# Minibinder mutations against a transferrin-binding protein B barrel domain

The target was an Octadecabacter protein annotated as containing a transferrin-binding protein B C-lobe/N-lobe beta barrel domain.

Target sequence, possibly a single domain: MCTKSVRVFLVCFAVAGLTACGTEEGFQQVRWNAAEESNDQIARLRDLSITTERNMPTTGSASYAGHAVMRMDRSPFTEFDNIAIVADASMTAEFSGTGTFTGSITNFEAVTSAGTDTQTLVPASGEILIGQDESLIGTGTLNNALAADYAGGFTVDGTSYTVDGVIIGQFIGNRTSDPTPAGITKGVVGGNTTLSTQYAVTDTGALTAFELTVFGETVR

The site spanned several beta strands and their neighbouring loops. An 89-residue minibinder met it mainly through helices 2 and 4.

Starting binder: MSTMDQIREVGDKLYEKYQEIESLMRSNKPVSNKLAMELFRLLKRYKELYMQLSPEEQEKVIAESKEKYGFDVFEESFKSLLSLVFGNR

In silico complex, binder last:
Amino acid sequence: MCTKSVRVFLVCFAVAGLTACGTEEGFQQVRWNAAEESNDQIARLRDLSITTERNMPTTGSASYAGHAVMRMDRSPFTEFDNIAIVADASMTAEFSGTGTFTGSITNFEAVTSAGTDTQTLVPASGEILIGQDESLIGTGTLNNALAADYAGGFTVDGTSYTVDGVIIGQFIGNRTSDPTPAGITKGVVGGNTTLSTQYAVTDTGALTAFELTVFGETVR
Amino acid sequence: MSTMDQIREVGDKLYEKYQEIESLMRSNKPVSNKLAMELFRLLKRYKELYMQLSPEEQEKVIAESKEKYGFDVFEESFKSLLSLVFGNR
């Protein structure tokens, strides 16, 4: 009855894990700990189903601590030098009224040549804010869905980028064996549109494709 | 202009934007950031107006939407927005 439908949403969310070790192991001792932590969190969240409509909070708030994973091509006119970024994400949902979803993405760590033998950690810093202008939690059959703007800037390997767009997401928390009380979500997952061309804009005005995934677990 | 008049107007704009996005998705064409943001802003405005309505008016708006468009325009448009991230690849 319900086993196959439970897994469909998590497949759609599935963000390919980040390579935790992008350099040769024998002579480089740098691990990408943020990627490892974010992959561990994804593994915990991927087993959760969407919080059912009847279990969604109708009042109050929930806070989530997690990660953001971002990907971009450093130049949209060259085919190589993919950048991957992991950052911390802190988010809050307010369920009353229209509903709001706000937060911040901070503590950027980045690699160039992501996912290759030559993957290299590079300096990164920045901040992206979530829901500062507009955000929304759905209603009815979609009361477990959210949308929020994002905007911010960051620097990777000496290049500065500005981003803006919309994050679309879902609250998650039901497991088959977990009798979660009504009004509790255990996590959240979202991202910018993968079918929509989203851009980071460099300080010279150049555009690069920009993909963002955020996720988090409720904080008690 | 009444809240009911405002939400009807927003519903029409929402339906138009929904159709544009669905057409692009069916054709496997990209949906621009601008277009996704426009749909999002319309969804937000629609819910803001919806939350000002009495429960009776809320039921009427949903019924009118189903009669006029064949579905709850807010629900189907939000599903399209979700599909941009979670579906259809």
């Amino acid at each position: 009855m319900c086993t196959k439908s439970v897994r469909v949403f998590l497949v759609c969310f599935a963000v390919a894990g980040l390579t935790a070790c992008g350099t040769e192991e024998g002579f480089q001792q740098v691990r990408w700990n943020a990627a490892e932590e974010s992959n561990d969190q994804i593994a915990r969240l991927r087993d959760l189903s969407i919080t059912t409509e009847r279990n969604m909070p109708t009042t109050g708030s929930a806070s989530y601590a997690g990660h953001a994973v971002m990907r971009m091509d450093r130049s949209p006119f060259t085919e190589f030098d993919n950048i991957a970024i992991v950052a911390d994400a802190s988010m809050t949902a307010e369920f009353s009224g229209t509903g709001t979803f706000t937060g911040s993405i901070t503590n950027f760590e980045a690699v160039t040549s992501a996912g290759t033998d030559t993957q290299t950690l590079v300096p990164a810093s920045g901040e992206i804010l979530i829901g500062q202008d507009e955000s929304l939690i759905g209603t009815g059959t979609l009361n477990n869905a959210l949308a929020a703007d994002y905007a911010g800037g960051f620097t990777v390997d000496g290049t500065s980028y500005t981003v803006d767009g919309v994050i679309i997401g879902q609250f998650i928390g039901n497991r088959t064996s977990d009798p979660t009380p009504a009004g509790i979500t255990k996590g959240v997952v979202g991202g910018n549109t993968t079918l929509s061309t989203q851009y980071a804009v460099t300080d010279t005005g150049a555009l690069t494709a920009f993909e963002l995934t955020v996720f988090g677990e409720t904080v008690r | 202009m009444s809240t009911m008049d405002q939400i009807r107007e927003v519903g029409d704009k929402l339906y138009e934007k929904y159709q544009e996005i669905e057409s692009l998705m069916r054709s496997n064409k990209p949906v621009s950031n601008k277009l996704a943001m426009e749909l999002f802003r319309l969804l937000k405005r629609y819910k803001e107006l919806y939350m000002q309505l009495s429960p009776e008016e809320q039921e009427k708006v949903i019924a009118e939407s189903k009669e006029k468009y064949g579905f709850d325009v807010f629900e189907e448009s939000f599903k399209s927005l979700l599909s941009l991230v979670f579906g259809n690849r």

All structures and binding outcomes here were computed, and none was checked by experiment. Each variant was made from the running best, initially the starting binder, and compared with it. Mutations always refer to the binder.

## V85H

V85H, in helix 4, lowered predicted affinity. Valine had nestled against the target's I168, G191, N192 and T193, whereas histidine reached only V166 and I168. The larger, more polar ring probably suited this spot less well than a compact hydrophobic group.

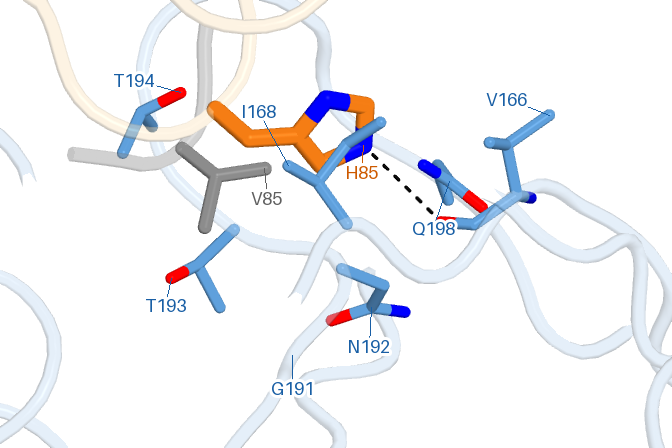
V85H near target I168 and G191–T194, with the old side chain gray, the new one orange and target residues blue. The close-ups each come from a single predicted structure, whose polar contacts are dashed; the discussion ignores those that don't recur across predictions.

## R89M

With R89M, at the C-terminus, predicted affinity was essentially unchanged. Arginine had touched target L195, and methionine found no lasting partner, suggesting that this contact contributed little.

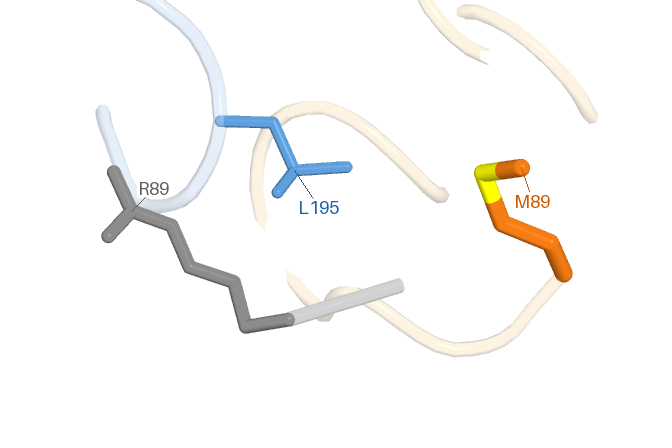
R89M near target L195, with the old binder superimposed on the new pose.

## V31A

V31A, in the loop before helix 2, was predicted to impair binding severely. Valine had rested against target S196, while its backbone hydrogen-bonded to L195, S196 and T197. Alanine kept only the bond to S196. The branched side chain may have held the loop in position for backbone pairing.

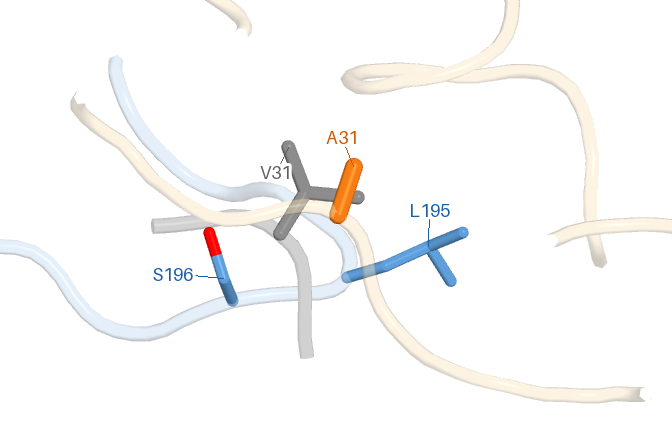
V31A beside target L195 and S196.

## F86M

Predicted affinity fell sharply with F86M, in helix 4. The phenyl ring had lain against the target's C12, G169, Q170 and V189, but methionine only grazed R7. Glycine leaves a strand's backbone exposed, and a flat ring probably covered that surface better than a flexible chain.

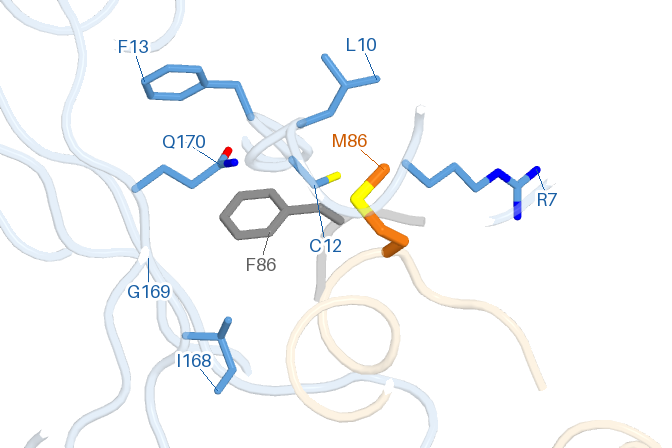
F86M with target R7, C12, G169 and Q170.

## F78V+F86G

F78V+F86G, both in helix 4, gave much lower predicted affinity. F78 had covered the target's L136, G138, L142 and A145–A147, of which valine retained only L142. G86 merely brushed Q170, and the binder settled differently on the site. Lost hydrophobic burial was a likely cause, although the cost of F78V alone was not isolated.

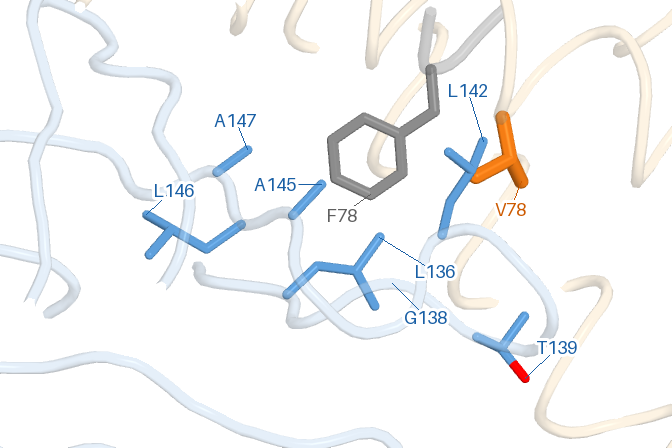
F78V with target L136, G138, L142 and A145–A147.

## K79M

K79M was predicted to impair binding greatly. At this helix 4 position, both lysine and methionine touched target L142, so the local contacts did not explain the result. Nearby, binder F74 lost target T139 and binder F78 lost A147, hinting at a subtle change in how the helix sat.

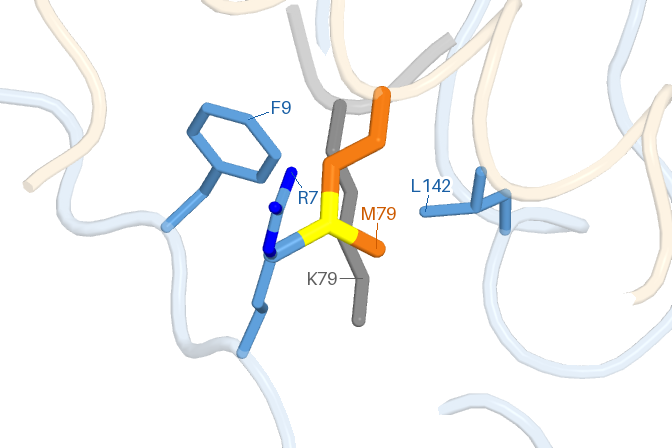
K79M near target R7, F9 and L142.

## K79A+L84E

For K79A+L84E, in helix 4, predicted affinity was far lower. Alanine gave up lysine's contact with target L142 for a glancing approach to V6 and L142. L84 had leaned on target T193 and L195 and hydrogen-bonded to T194 through its backbone. Glutamate still touched T194 but lost the bonding. Either the shortened side chain or the new charge beside a hydrophobic residue could have been responsible.

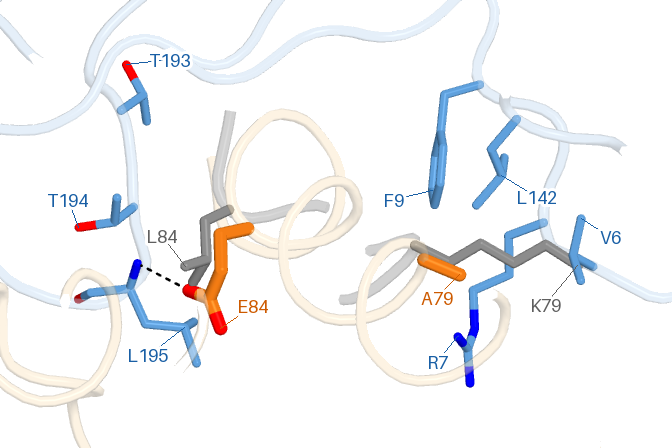
K79A+L84E with target V6, L142 and T193–L195.

## L82I+R89K

L82I+R89K was predicted to impair binding. In helix 4, leucine had spanned the target's A145, I168 and Q170, while isoleucine, which branches closer to the backbone, reached only I168. The terminal lysine let go of target L195. Because R89M had lost that contact harmlessly, L82I was the likelier cause, though it was not tested alone.

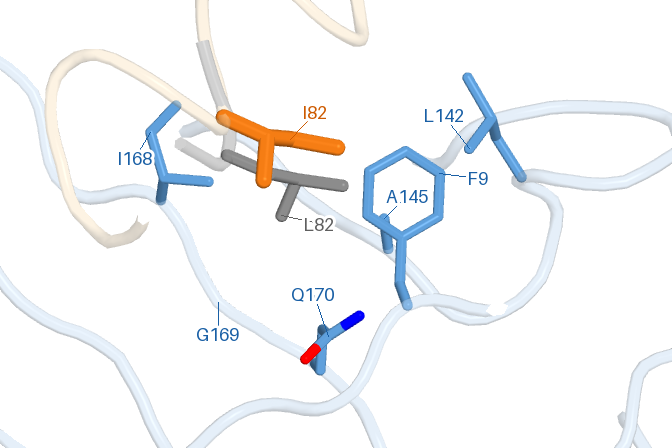
L82I near target A145, I168 and Q170.

## F86N

F86N brought a large drop in predicted affinity. Asparagine lost the ring's contacts with the target's C12, G169, Q170 and V189 and only skimmed F13. A small polar amide apparently could not replace a broad aromatic face on helix 4.

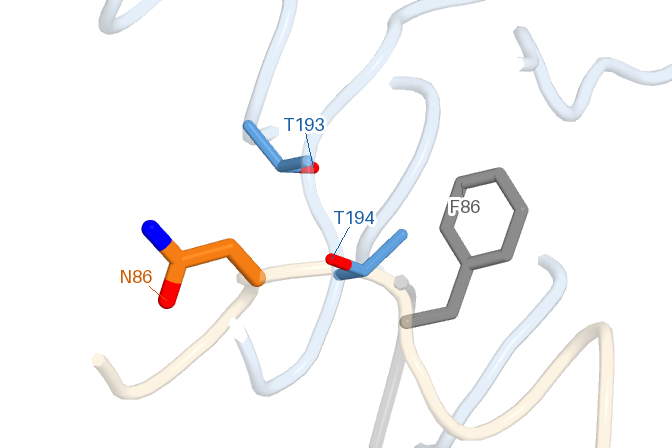
F86N with target T193 and T194, with the old binder superimposed on the new pose.

## K47Y+R89K

K47Y+R89K was predicted to impair binding strongly. From helix 2, K47 had hydrogen-bonded to the target backbone at T98, I137 and G138. Tyrosine bonded to the G97 backbone instead and touched T98, L136 and T139, while the binder moved on the site. K89 again had no stable partner.

Lysine's ammonium group can donate to several carbonyls at once, which a tyrosine hydroxyl cannot. This plausibly explained the loss, although the two mutations were not separated.

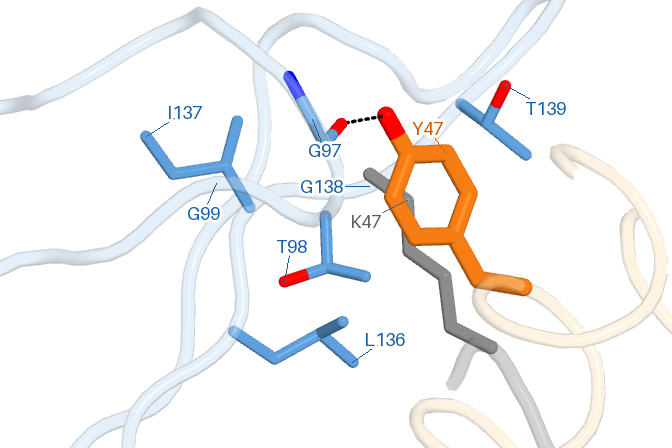
K47Y among target G97–G99 and L136–T139.

## F86Y+R89S

Predicted affinity was lower with F86Y+R89S. Tyrosine left phenylalanine's patch, touching target L10 and I168 and hydrogen-bonding to the I168 backbone. The terminal serine contacted target T194 in place of L195. The drop was milder than with F86M or F86N, perhaps because the ring was retained, but the accompanying R89S clouded that comparison.

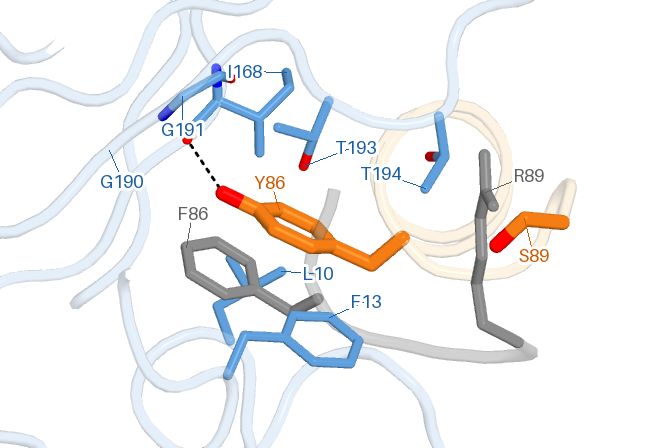
F86Y+R89S with target L10, I168 and T194.

## V85F

V85F left predicted affinity much lower. Phenylalanine kept valine's contacts with the target's I168, N192 and T193 and added a backbone hydrogen bond to T193, but lost G191. Binder N33 also lost its hydrogen bond to target Q198. Both changes had occurred with V85H too, suggesting that a ring, polar or not, was too bulky here.

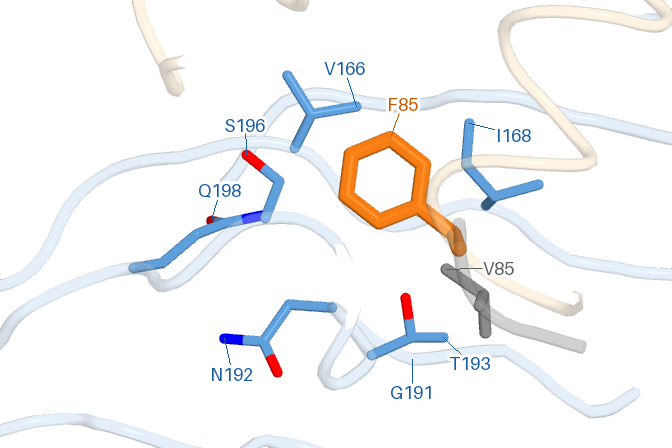
V85F near target I168, G191–T193 and Q198.

## E75D

E75D, in helix 4, was predicted to impair binding. Glutamate had hydrogen-bonded to target T141 and lain against T141 and L142. Aspartate made only marginal contact with that loop. With the charge preserved, the missing methylene, and hence reach, was the probable cause.

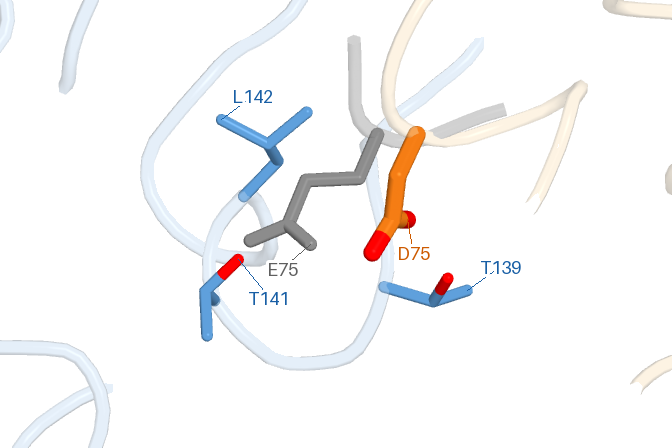
E75D facing target T139, T141 and L142.

## F40H+M51V

F40H+M51V, both in helix 2, raised predicted affinity. F40 had contacted the target's E134, S135, A147–D149 and V166. Histidine kept all but D149 and added a hydrogen bond to the E134 backbone. Valine, like methionine, touched target G97. Binder K47 gained a bond to the G97 backbone, and binder F74 took up contact with target L136 as K47 lost it.

A ring able to hydrogen-bond may have suited this partly polar surface, but neither mutation could be credited alone. The pair was carried forward as the running best.

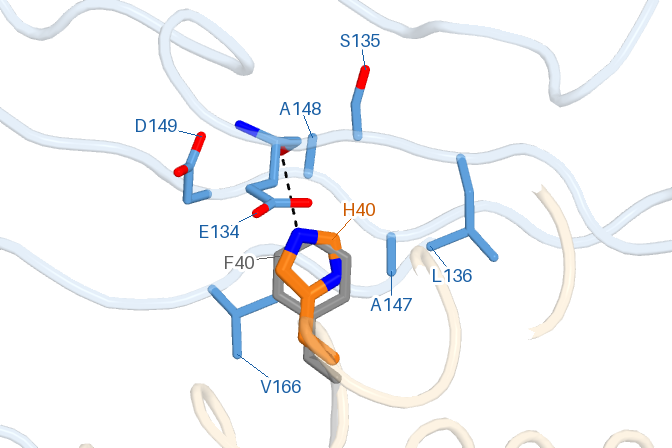
F40H with target E134, S135, A147–D149 and V166.

## K44H

Added to F40H+M51V, K44H was predicted to improve binding further. This helix 2 lysine had touched target T98 and hydrogen-bonded to the S135 backbone. Histidine gave up both and lay along the target's E134, S135 and L136. Binder V31 and L84 also gained backbone hydrogen bonds to target S196 and L195, respectively, while binder K47 lost its bond to G138. The ring's fit along the strand probably outweighed the lost bonds, and K44H was kept.

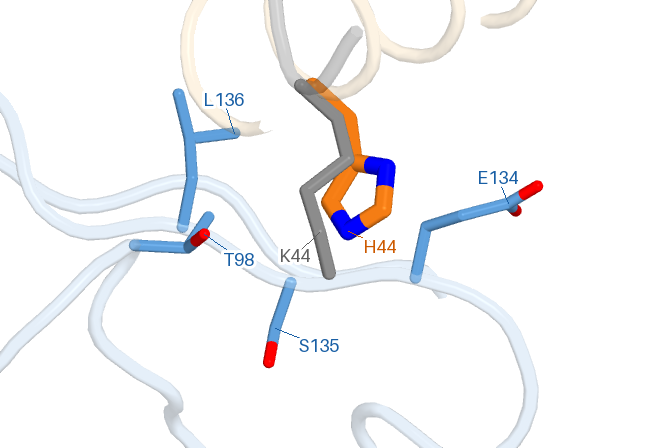
K44H beside target T98 and E134–L136.

## The resulting design

The best design overall was F40H+K44H+M51V. Its predicted affinity was far higher than that of the starting binder, and its interface was modelled with confidence.

Final sequence: MSTMDQIREVGDKLYEKYQEIESLMRSNKPVSNKLAMELHRLLHRYKELYVQLSPEEQEKVIAESKEKYGFDVFEESFKSLLSLVFGNR

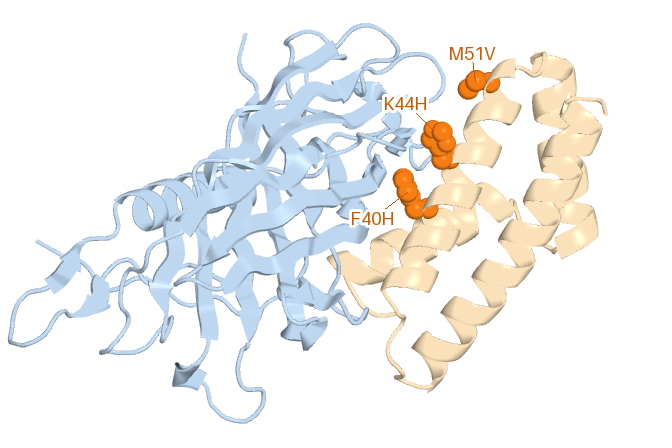
The final complex, with the target pale blue, the binder pale orange and the side chains that differ from the start as orange spheres.

## What the target wants from a binder

On helix 4, the predictions favored closely fitted hydrophobic side chains: phenylalanine at 86 over target G169 and Q170, and compact valine at 85 against I168 and G191–T193. Paired mutations also supported keeping F78 over target L136 and A145–A147, along with L82 and L84. Position 75 did better with glutamate's reach to target T141, and position 79 with lysine, for unclear reasons.

On helix 2, they favored histidine at 44 along the target's E134–L136 strand, and histidine at 40 together with valine at 51. Lysine at 47 appeared well suited to the target backbone around T98 and I137. In the preceding loop, valine at 31 seemed to support backbone pairing with target L195–T197, whereas terminal position 89 tolerated methionine.

The predictions argued against rings at 85, non-aromatic residues at 86, shorter side chains at 31 or 75, and methionine at 79. Even conservative substitutions could lower predicted affinity, so shape and reach appeared to matter as much as chemical class.